User: How can a small helical binder grip a site where charged side chains lie right beside exposed rings and bare loop backbone? The target is a mobilization protein from Betaproteobacteria, possibly one domain of it.

Target sequence: MTNPALKMSPQERQQRSAEKRAAVLGFLASGEQWSTLTVLSELLRTSERNALRLLQKLNEEKLIKVDDRVLPHLRLKLYGITDHGLAVVGADVDMKAFAIGRTNPSFVQHHLESQLVRIRAEQTGWSNWTPGKVLFTDNSTRLKKLPDSLANRPDGRRVAVEIERFVKSPKRLTDVVGLHLQQIVAGKYDLVYYFTPHPEAQMRAFNKIQFVTMENQKVKLNDSHRARFKVFNLSEWKGEM

Starting minibinder: MEDRELIEKIIKDFARYLIEYGGVDKKEMDKFAEKLMKKYSSLDDVLDVKAEFKDFVEKNGGNTAPFIN

In silico complex, binder last:
């Protein structure tokens, strides 16, 4: 026999629809600006078909708009929040609407990978996720090195998030490690999490660094410094601390 | 996972990424990636592999923006 818990009343369906609309618009209005069907279906924990139906309705209502010309060979559609969508959700005045034709295709995958990490983090109790472009406009943070994002772990520790496919050269990585450690000492955050499709290569690169520059001083890395950095497989991470 | 398997995975990932975002021909990139997988067998080679891909993209009229820094 059918399970009564699987059937929703018309009122329950309307409430769920409203919640999903708010989730999509809130996500886009929080600094993400735009996303794709696949990522938004993960945000909603629903099928791509169901997510697409919602996106089409939001587009008809002019709350989002579509750019399908950034990566046409991939048939990839970017769904982005409009000024009207921002106004409807009461977004911070500094949040920007999506601008058709202004997306650099070279950064699309990085943007989407960051969004997947964020979604998985927030679904497992992380909070205060703040994309780096939002941090840039917020003078109160005053970071010399902007991470891709900042977020709070479920236990309250603050994490700088880095999404990285191509391992940096030793010089560049050494500079970045030094800047992260300076900012940790300055109390801006506690840890740095690297998300990469190639965590073994990233770890090997970190392990080769013996010295960094902090406040114009050469500092030898010790275990306490190294413990501030964690590396995770981007596709396999599920939100674990 | 053995170093050879790891570097092969990286080479395949870079090739796929550059076909999608780097503006290079799939057939030529696949041939190049096969050559690199025979040439490199250590995870310590990852920066050399990255440089090989960047050079390939430049010489084949592709988009080097993915190699930002």
């Amino acid at each position: 026999m059918t399970n009564p818990a699987l059937k929703m009343s018309p009122q329950e369906r309307q409430q769920r629809s409203a919640e999903k609309r708010a989730a999509v618009l809130g996500f886009l209005a929080s600094g993400e600006q735009w996303s794709t069907l696949t990522v938004l279906s993960e945000l909603l924990r629903t099928s791509e078909r169901n997510a697409l139906r919602l996106l089409q309705k939001l587009n008809e209502e002019k709350l989002i708009k579509v750019d399908d010309r950034v990566l046409p060979h991939l048939r990839l559609k970017l769904y982005g929040i409009t000024d009207h969508g921002l106004a409807v959700v009461g977004a911070d005045v500094d949040m920007k609407a999506f601008a058709i034709g202004r997306t650099n295709p070279s950064f699309v995958q990085h943007h989407l990978e960051s969004q997947l990490v964020r979604i998985r983090a927030e679904q497992t109790g992380w909070s205060n996720w703040t994309p780096g472009k939002v941090l840039f406009t917020d003078n109160s943070t005053r970071l010399k090195k902007l991470p891709d994002s900042l977020a709070n772990r479920p236990d309250g520790r603050r994490v700088a998030v880095e999404i990285e496919r191509f391992v940096k050269s030793p010089k560049r990585l050494t500079d970045v490690v030094g800047l992260h450690l300076q900012q940790i000492v300055a109390g801006k955050y506690d840890l740095v999490y690297y998300f990469t499709p190639h965590p073994e290569a990233q770890m090997r690169a970190f392990n080769k660094i013996q010295f960094v520059t902090m406040e114009n001083q050469k500092v030898k890395l010790n275990d306490s410094h190294r413990a501030r950095f964690k590396v995770f497989n981007l596709s396999e991470w599920k939100g674990e601390m | 996972m053995e170093d050879r398997e790891l570097i092969e995975k990286i080479i395949k990932d870079f090739a796929r990424y550059l076909i999608e975002y780097g503006g290079v021909d799939k057939k030529e990139m696949d041939k190049f990636a096969e050559k690199l997988m025979k040439k490199y067998s250590s995870l310590d080679d990852v920066l050399d592999v990255k440089a090989e891909f960047k050079d390939f993209v430049e010489k084949n009229g592709g988009n080097t923006a993915p190699f930002i820094n």

Advisor: It has to cover nonpolar surface while finding partners for the polar groups it takes out of water. This 69-residue design uses helix 1, helix 3 and its terminal loop. Every structure here, and every effect on binding, comes from computation rather than experiment. Each mutant is built on and compared with the best design so far, called the reference.

User: What happens with Phe14→Gln, Glu20→Asp and Tyr21→Phe together in the binder's helix 1?

Advisor: Predicted binding is much weaker, so the start remains the reference. Phe14 lies against the target's Arg165 and Phe166, whereas glutamine reaches only Phe166. Positions 20 and 21 keep their partners. Elsewhere, binder Asp13 loses its salt bridge to Arg165, and binder Tyr17 and Phe67 leave Phe166. Removing the ring at 14 may loosen this cluster, though the mutations are not tested separately.

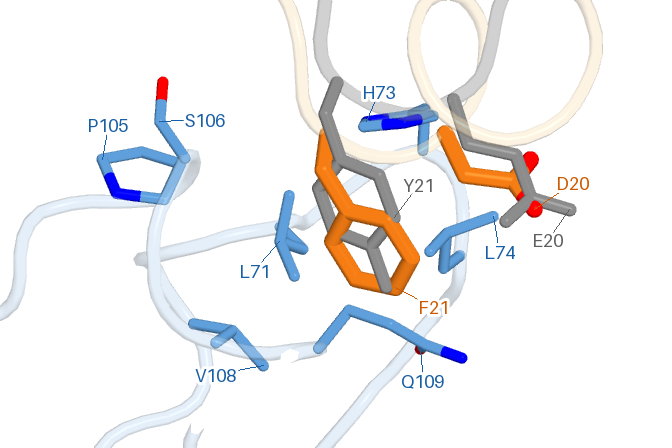
Tyr21→Phe and Glu20→Asp, with old side chains gray, new ones orange and target residues, including Leu71, His73, Leu74 and Gln109, blue. Only one of the repeated predictions is pictured each time, with dashes for its possible hydrogen bonds; the discussion ignores those that don't recur across predictions.

User: What about Tyr17→His and Tyr21→Phe in helix 1, with Lys50→Gln in helix 3?

Advisor: This mutant is predicted to bind more tightly and becomes the reference. His17 stays against the target's Gln109, Arg165 and Phe166 but gives up tyrosine's hydrogen bond to the backbone of target Ser106. Phe21 keeps the old contacts, and its backbone now hydrogen-bonds to Ser106. Gln50, like lysine, touches Phe166 and bonds to the backbone of target Val167, and it also rests against that valine. No single mutation can be given the credit.

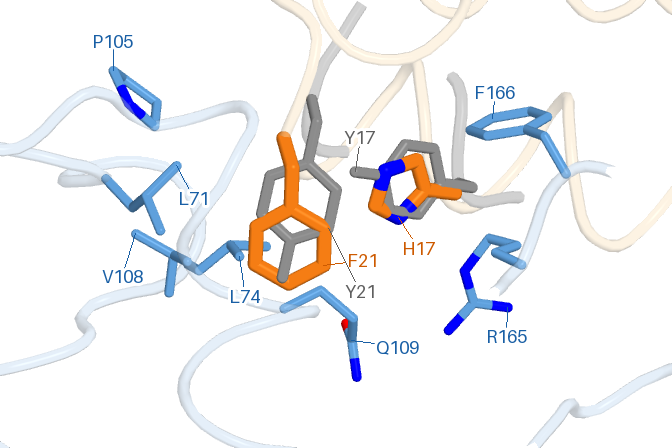
Tyr21→Phe and Tyr17→His beside target Leu71, Leu74, Gln109, Arg165 and Phe166.

User: And Phe67→Met, in the terminal loop?

Advisor: It is predicted to improve binding, and Met67 joins the reference. Either side chain touches target Phe166, so the visible differences lie elsewhere. Binder Phe14 gains contact with target His198, and binder His17 hydrogen-bonds to target Arg165, while binder Phe21 loses its links to target Ser106 and Val108. Flexible methionine may let helix 1 settle differently around the Phe166 ring.

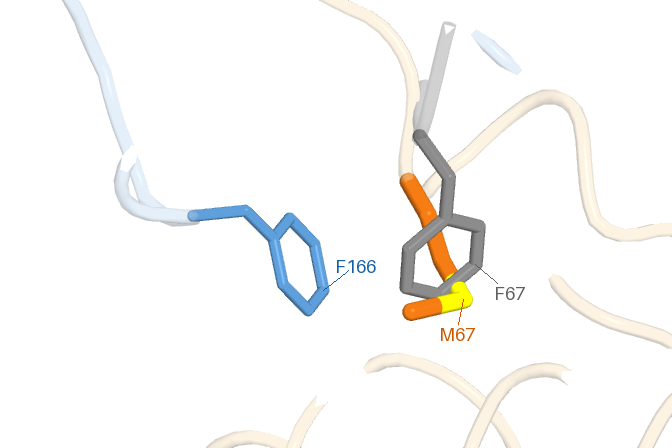
Phe67→Met next to target Phe166.

User: How does Leu43→Tyr in helix 3 fare?

Advisor: It is expected to hurt, so leucine stays. Both residues meet Glu200, Ala201 and Arg204 on a target helix, and the mutant adds contact between binder Val46 and Ala201. The contacts don't explain the loss, though a bulky, rigid ring may fit less comfortably between helices.

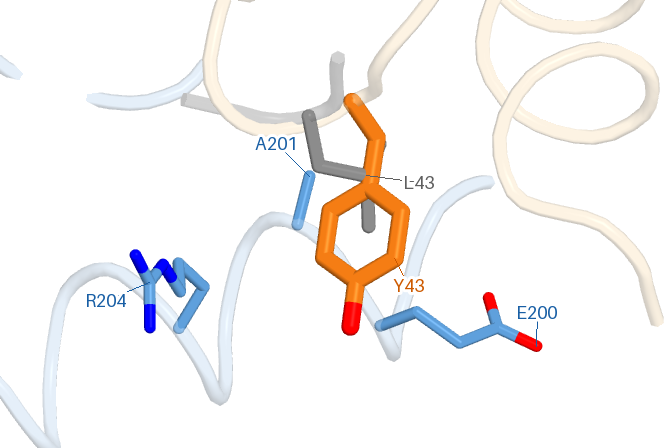
Leu43→Tyr with target Glu200, Ala201 and Arg204.

User: What does Ile19→Thr do in helix 1?

Advisor: Predicted binding is essentially unchanged, and the reference keeps isoleucine. Either residue only grazes target His73, which probably explains why a smaller, more polar side chain matters so little.

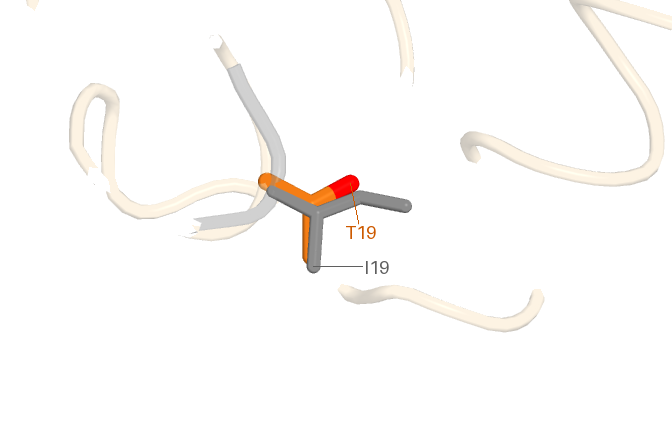
Ile19→Thr, with no target residue near enough to draw.

User: And Asp13→Trp, on the same helix?

Advisor: The mutant is predicted to bind more weakly and is set aside. Aspartate forms a salt bridge with target Arg165 and a hydrogen bond with target His198. Tryptophan touches both, plus the adjacent Pro197, but makes neither bond. Binder Phe14 and His17 also lose hold of Arg165. New hydrogen bonds from the binder's tail to target Arg165 and His110 apparently fail to compensate, suggesting that this spot prefers a compact acid to a large ring.

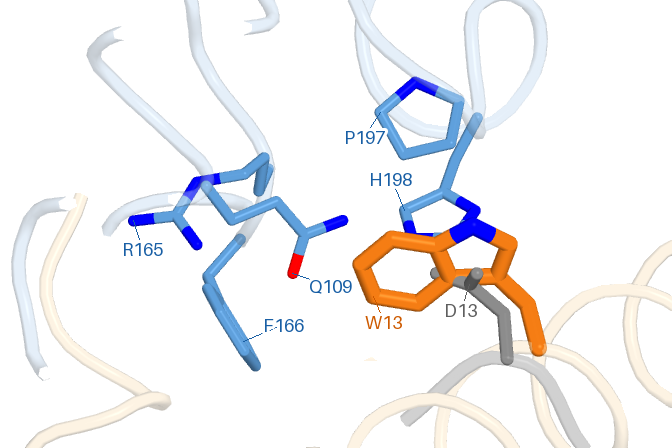
Asp13→Trp among target Arg165, Phe166, Pro197 and His198.

User: What comes of Leu47→His in helix 3?

Advisor: It is predicted to bind about as well, so Leu47 remains. Histidine keeps leucine's contacts with target Val167 and Pro170 and adds a hydrogen bond to the backbone of target Lys168. That bond may only repay the cost of taking polar groups out of water.

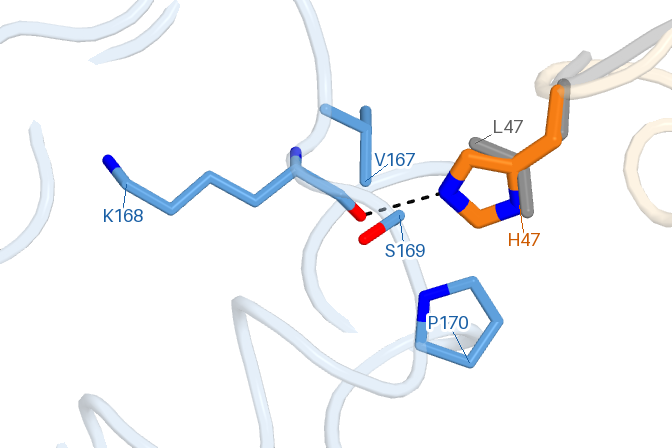
Leu47→His along target Val167, Lys168, Ser169 and Pro170.

User: What if Phe21→Tyr restores the starting residue there?

Advisor: Predicted binding hardly moves, and Phe21 stays. Both rings lie against the target's Leu71, Leu74 and Gln109. Tyrosine also reaches target Val108 and hydrogen-bonds to Gln109, but in this reference its hydroxyl appears optional.

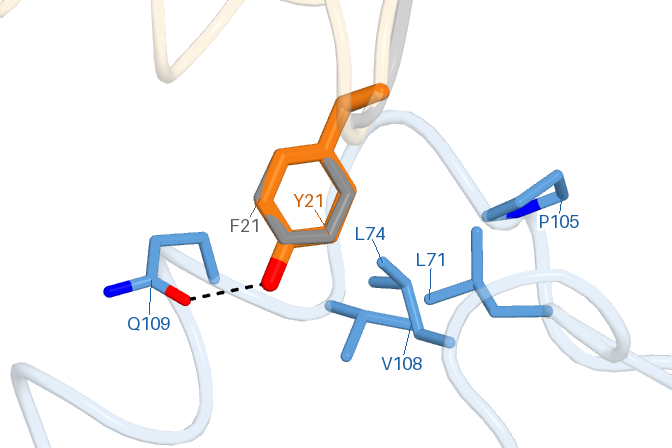
Phe21→Tyr near target Leu71, Leu74, Val108 and Gln109.

User: Glu20→Arg reverses a charge in helix 1. What follows?

Advisor: It is expected neither to help nor to hurt, and is not adopted. Both residues touch target Leu74 and hydrogen-bond to target His73 through their own backbone. Such a bond needs no particular side chain, which may be why the charge matters little.

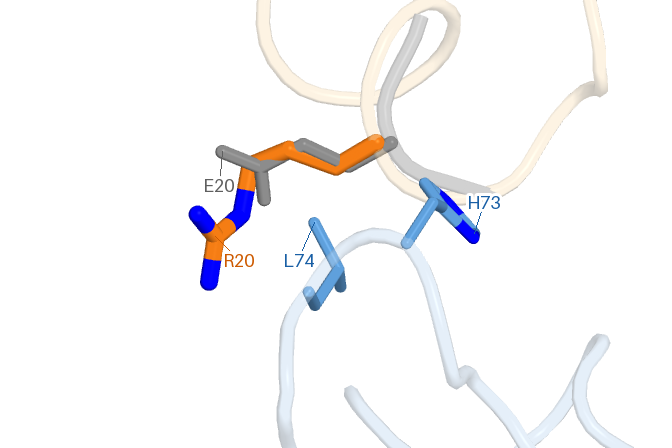
Glu20→Arg beside target His73 and Leu74.

User: How about combining His17→Gln, Leu47→Phe and, in the terminal loop, Ile68→Leu?

Advisor: The combination is predicted to impair binding, so the reference stands. Gln17 hydrogen-bonds to target Gln109 and still touches target Arg165, but loses histidine's bond to that arginine and its contact with target Phe166. Binder Phe14 parts from target Arg165 and His198. Phe47 keeps target Pro170 while trading Val167 for Lys168 and Ser169 in the same loop. Neither residue at 68 makes lasting contact. Position 17 is a plausible cause, but this mutant cannot isolate it.

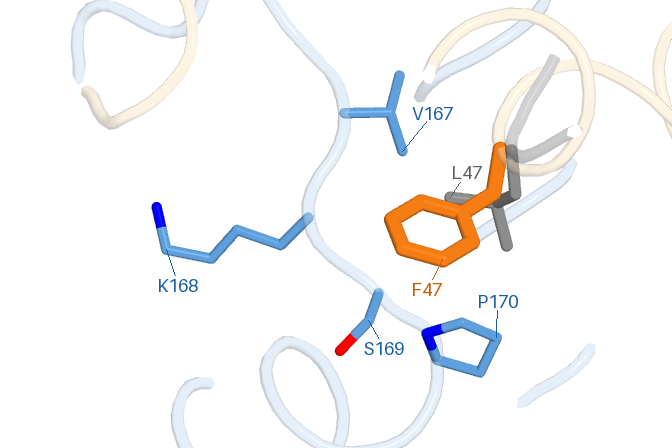
Leu47→Phe with target Val167, Lys168, Ser169 and Pro170.

User: And His17→Asn alone?

Advisor: Predicted binding is weaker, and histidine is retained. Like glutamine, asparagine bonds to target Gln109 and touches target Arg165, while losing the hydrogen bond to Arg165 and the contact with target Phe166. Binder Phe14 also leaves Arg165, and binder Pro66 leaves target Ser106. An amide seems a poor substitute, whether for histidine's ring or for its hydrogen bond.

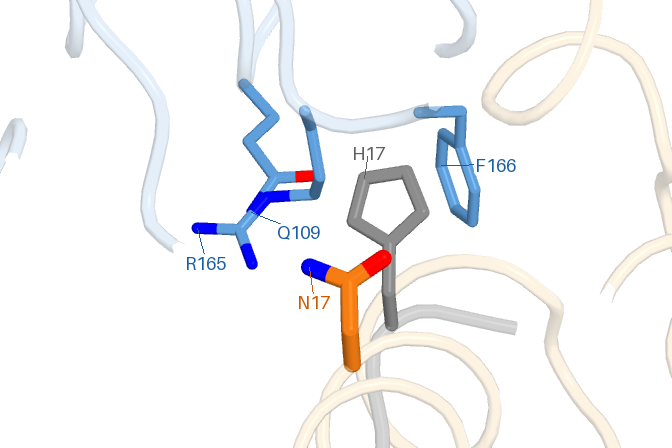
His17→Asn facing target Gln109, Arg165 and Phe166.

User: What does His17→Phe give?

Advisor: Predicted binding is about level with the reference, which keeps His17. Phenylalanine covers the target's Gln109, Arg165 and Phe166 as histidine does, without the hydrogen bond. Taken with the amides, this suggests that the ring is what counts. Flat aromatic faces generally sit well against both arginine and other rings.

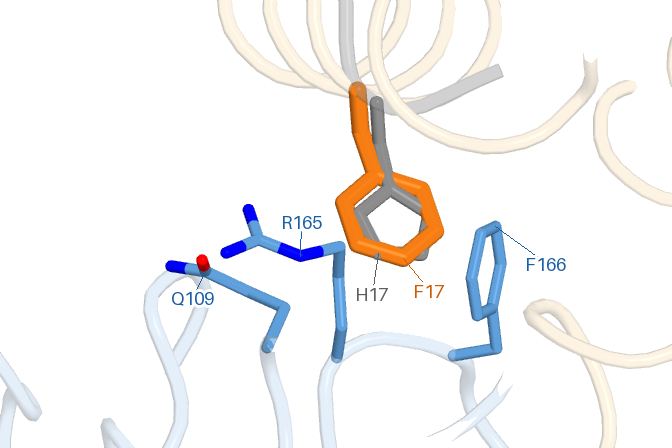
His17→Phe facing target Gln109, Arg165 and Phe166.

User: What about Ala65→Ser in the terminal loop?

Advisor: No real change in binding is predicted, so alanine stays. It brushes the target's Ser106 and Phe107, and serine only skims Ser106. The added hydroxyl finds no steady partner on the target.

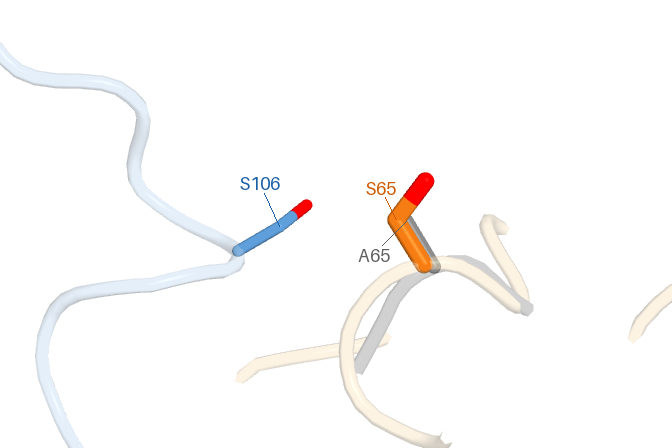
Ala65→Ser near target Ser106.

User: How do Ile10→Thr and Phe14→Leu in helix 1 fare together with Leu43→Met?

Advisor: This mutant is predicted to bind far more weakly and is dropped. Thr10 keeps isoleucine's contact with target His198 and adds a hydrogen bond. Leu14 holds target Arg165 and Phe166 but no longer reaches His198. Met43 meets the same target residues as leucine, while binder Leu18 and Val46 gain contact with target Phe166 and Ala201, respectively. These contacts hardly account for so large a loss. Thinner nonpolar cover over His198 may contribute, and Phe14 is again replaced in a mutant that fares badly, but never on its own.

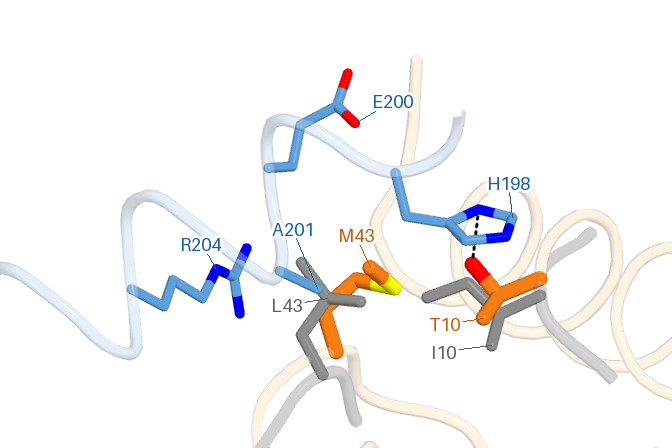
Leu43→Met and Ile10→Thr with target His198, Glu200, Ala201 and Arg204.

User: What is the effect of Pro66→Tyr in the terminal loop?

Advisor: Weaker binding is predicted, so proline remains. Tyrosine keeps the contact with target Ser106 and extends to target Pro105. However, binder Asn63 loses its hydrogen bond to Ser106, and binder Glu20 comes away from target Leu74. Proline restricts the backbone and may hold this loop in a useful shape, or tyrosine may simply be too large.

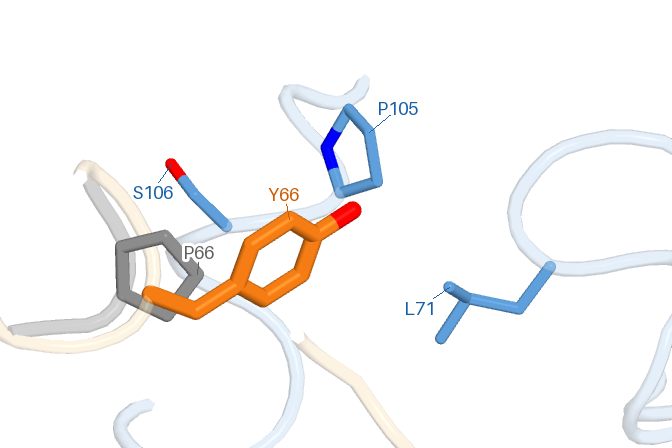
Pro66→Tyr beside target Leu71, Pro105 and Ser106.

User: And Leu47→Met?

Advisor: Binding is expected to stay much the same, and the reference is unchanged. Contact shifts along the target loop from Val167 and Pro170 to Lys168 and Ser169. Since histidine is also tolerated, this position seems to have several comparable ways to fit.

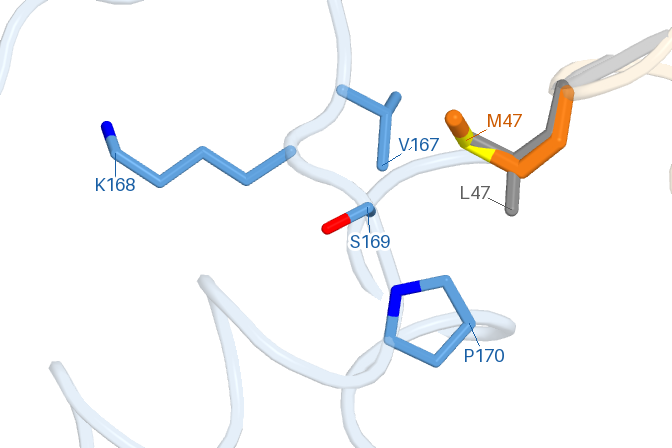
Leu47→Met along target Val167, Lys168, Ser169 and Pro170.

User: What does Asp3→Glu do at the start of helix 1?

Advisor: It leaves predicted binding about where it is, and Asp3 stays. Either acid forms a salt bridge with target Arg204, whose long, flexible side chain can probably accommodate the extra length.

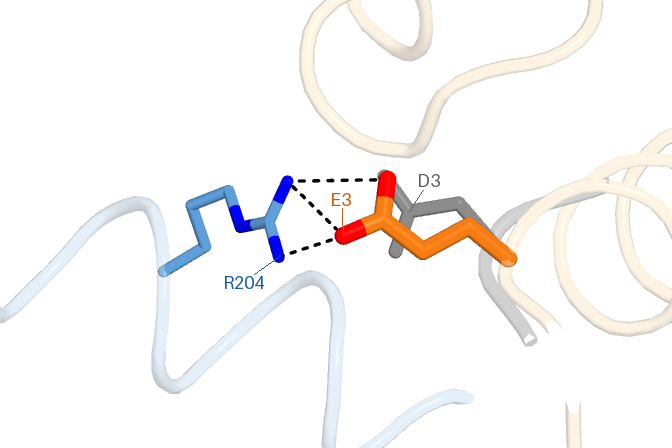
Asp3→Glu opposite target Arg204.

User: Which design is best overall?

Advisor: It is the reference carrying Tyr17→His, Tyr21→Phe, Lys50→Gln and Phe67→Met. Its predicted binding is much stronger than the start's, and its interface is modelled with confidence.

Final sequence: MEDRELIEKIIKDFARHLIEFGGVDKKEMDKFAEKLMKKYSSLDDVLDVQAEFKDFVEKNGGNTAPMIN

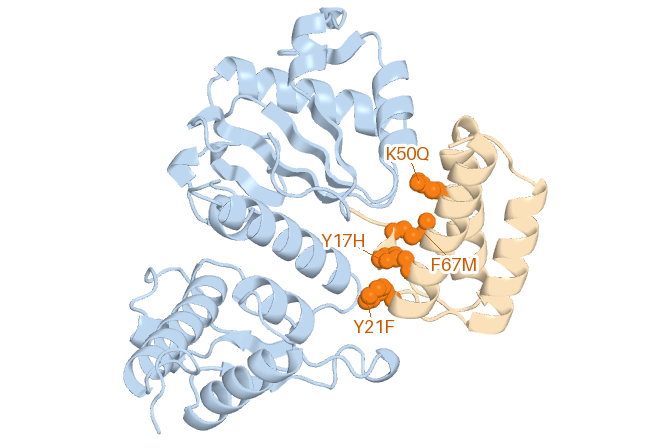
The final complex, with the target pale blue, the binder pale orange and side chains that differ from the start as orange spheres.

User: So what does this target want from a binder?

Advisor: The predictions favor a close-fitting cluster around the target's Arg165, Phe166 and His198. On the binder, that means a small acid at 13, a ring such as histidine or phenylalanine at 17, and methionine over phenylalanine at 67. Phe14 and Ile10 look worth keeping, as does Gln50, although that evidence comes only from combined mutations.

Around this core, the favored design has leucine at 43, proline at 66 and an aromatic residue at 21 against target Leu71 and Leu74. Binder acids at 3 and 44 pair with target Arg204, and the untested Asp44 also reaches target Lys208. Binder positions 19, 20, 47 and 65 accept the single mutations tried, without gain.

The predictions argue against tryptophan at 13, tyrosine at 43 or 66, and an amide at 17. They also caution against adding a hydrogen bond or extra bulk at the expense of the contacts around target Arg165 and Phe166.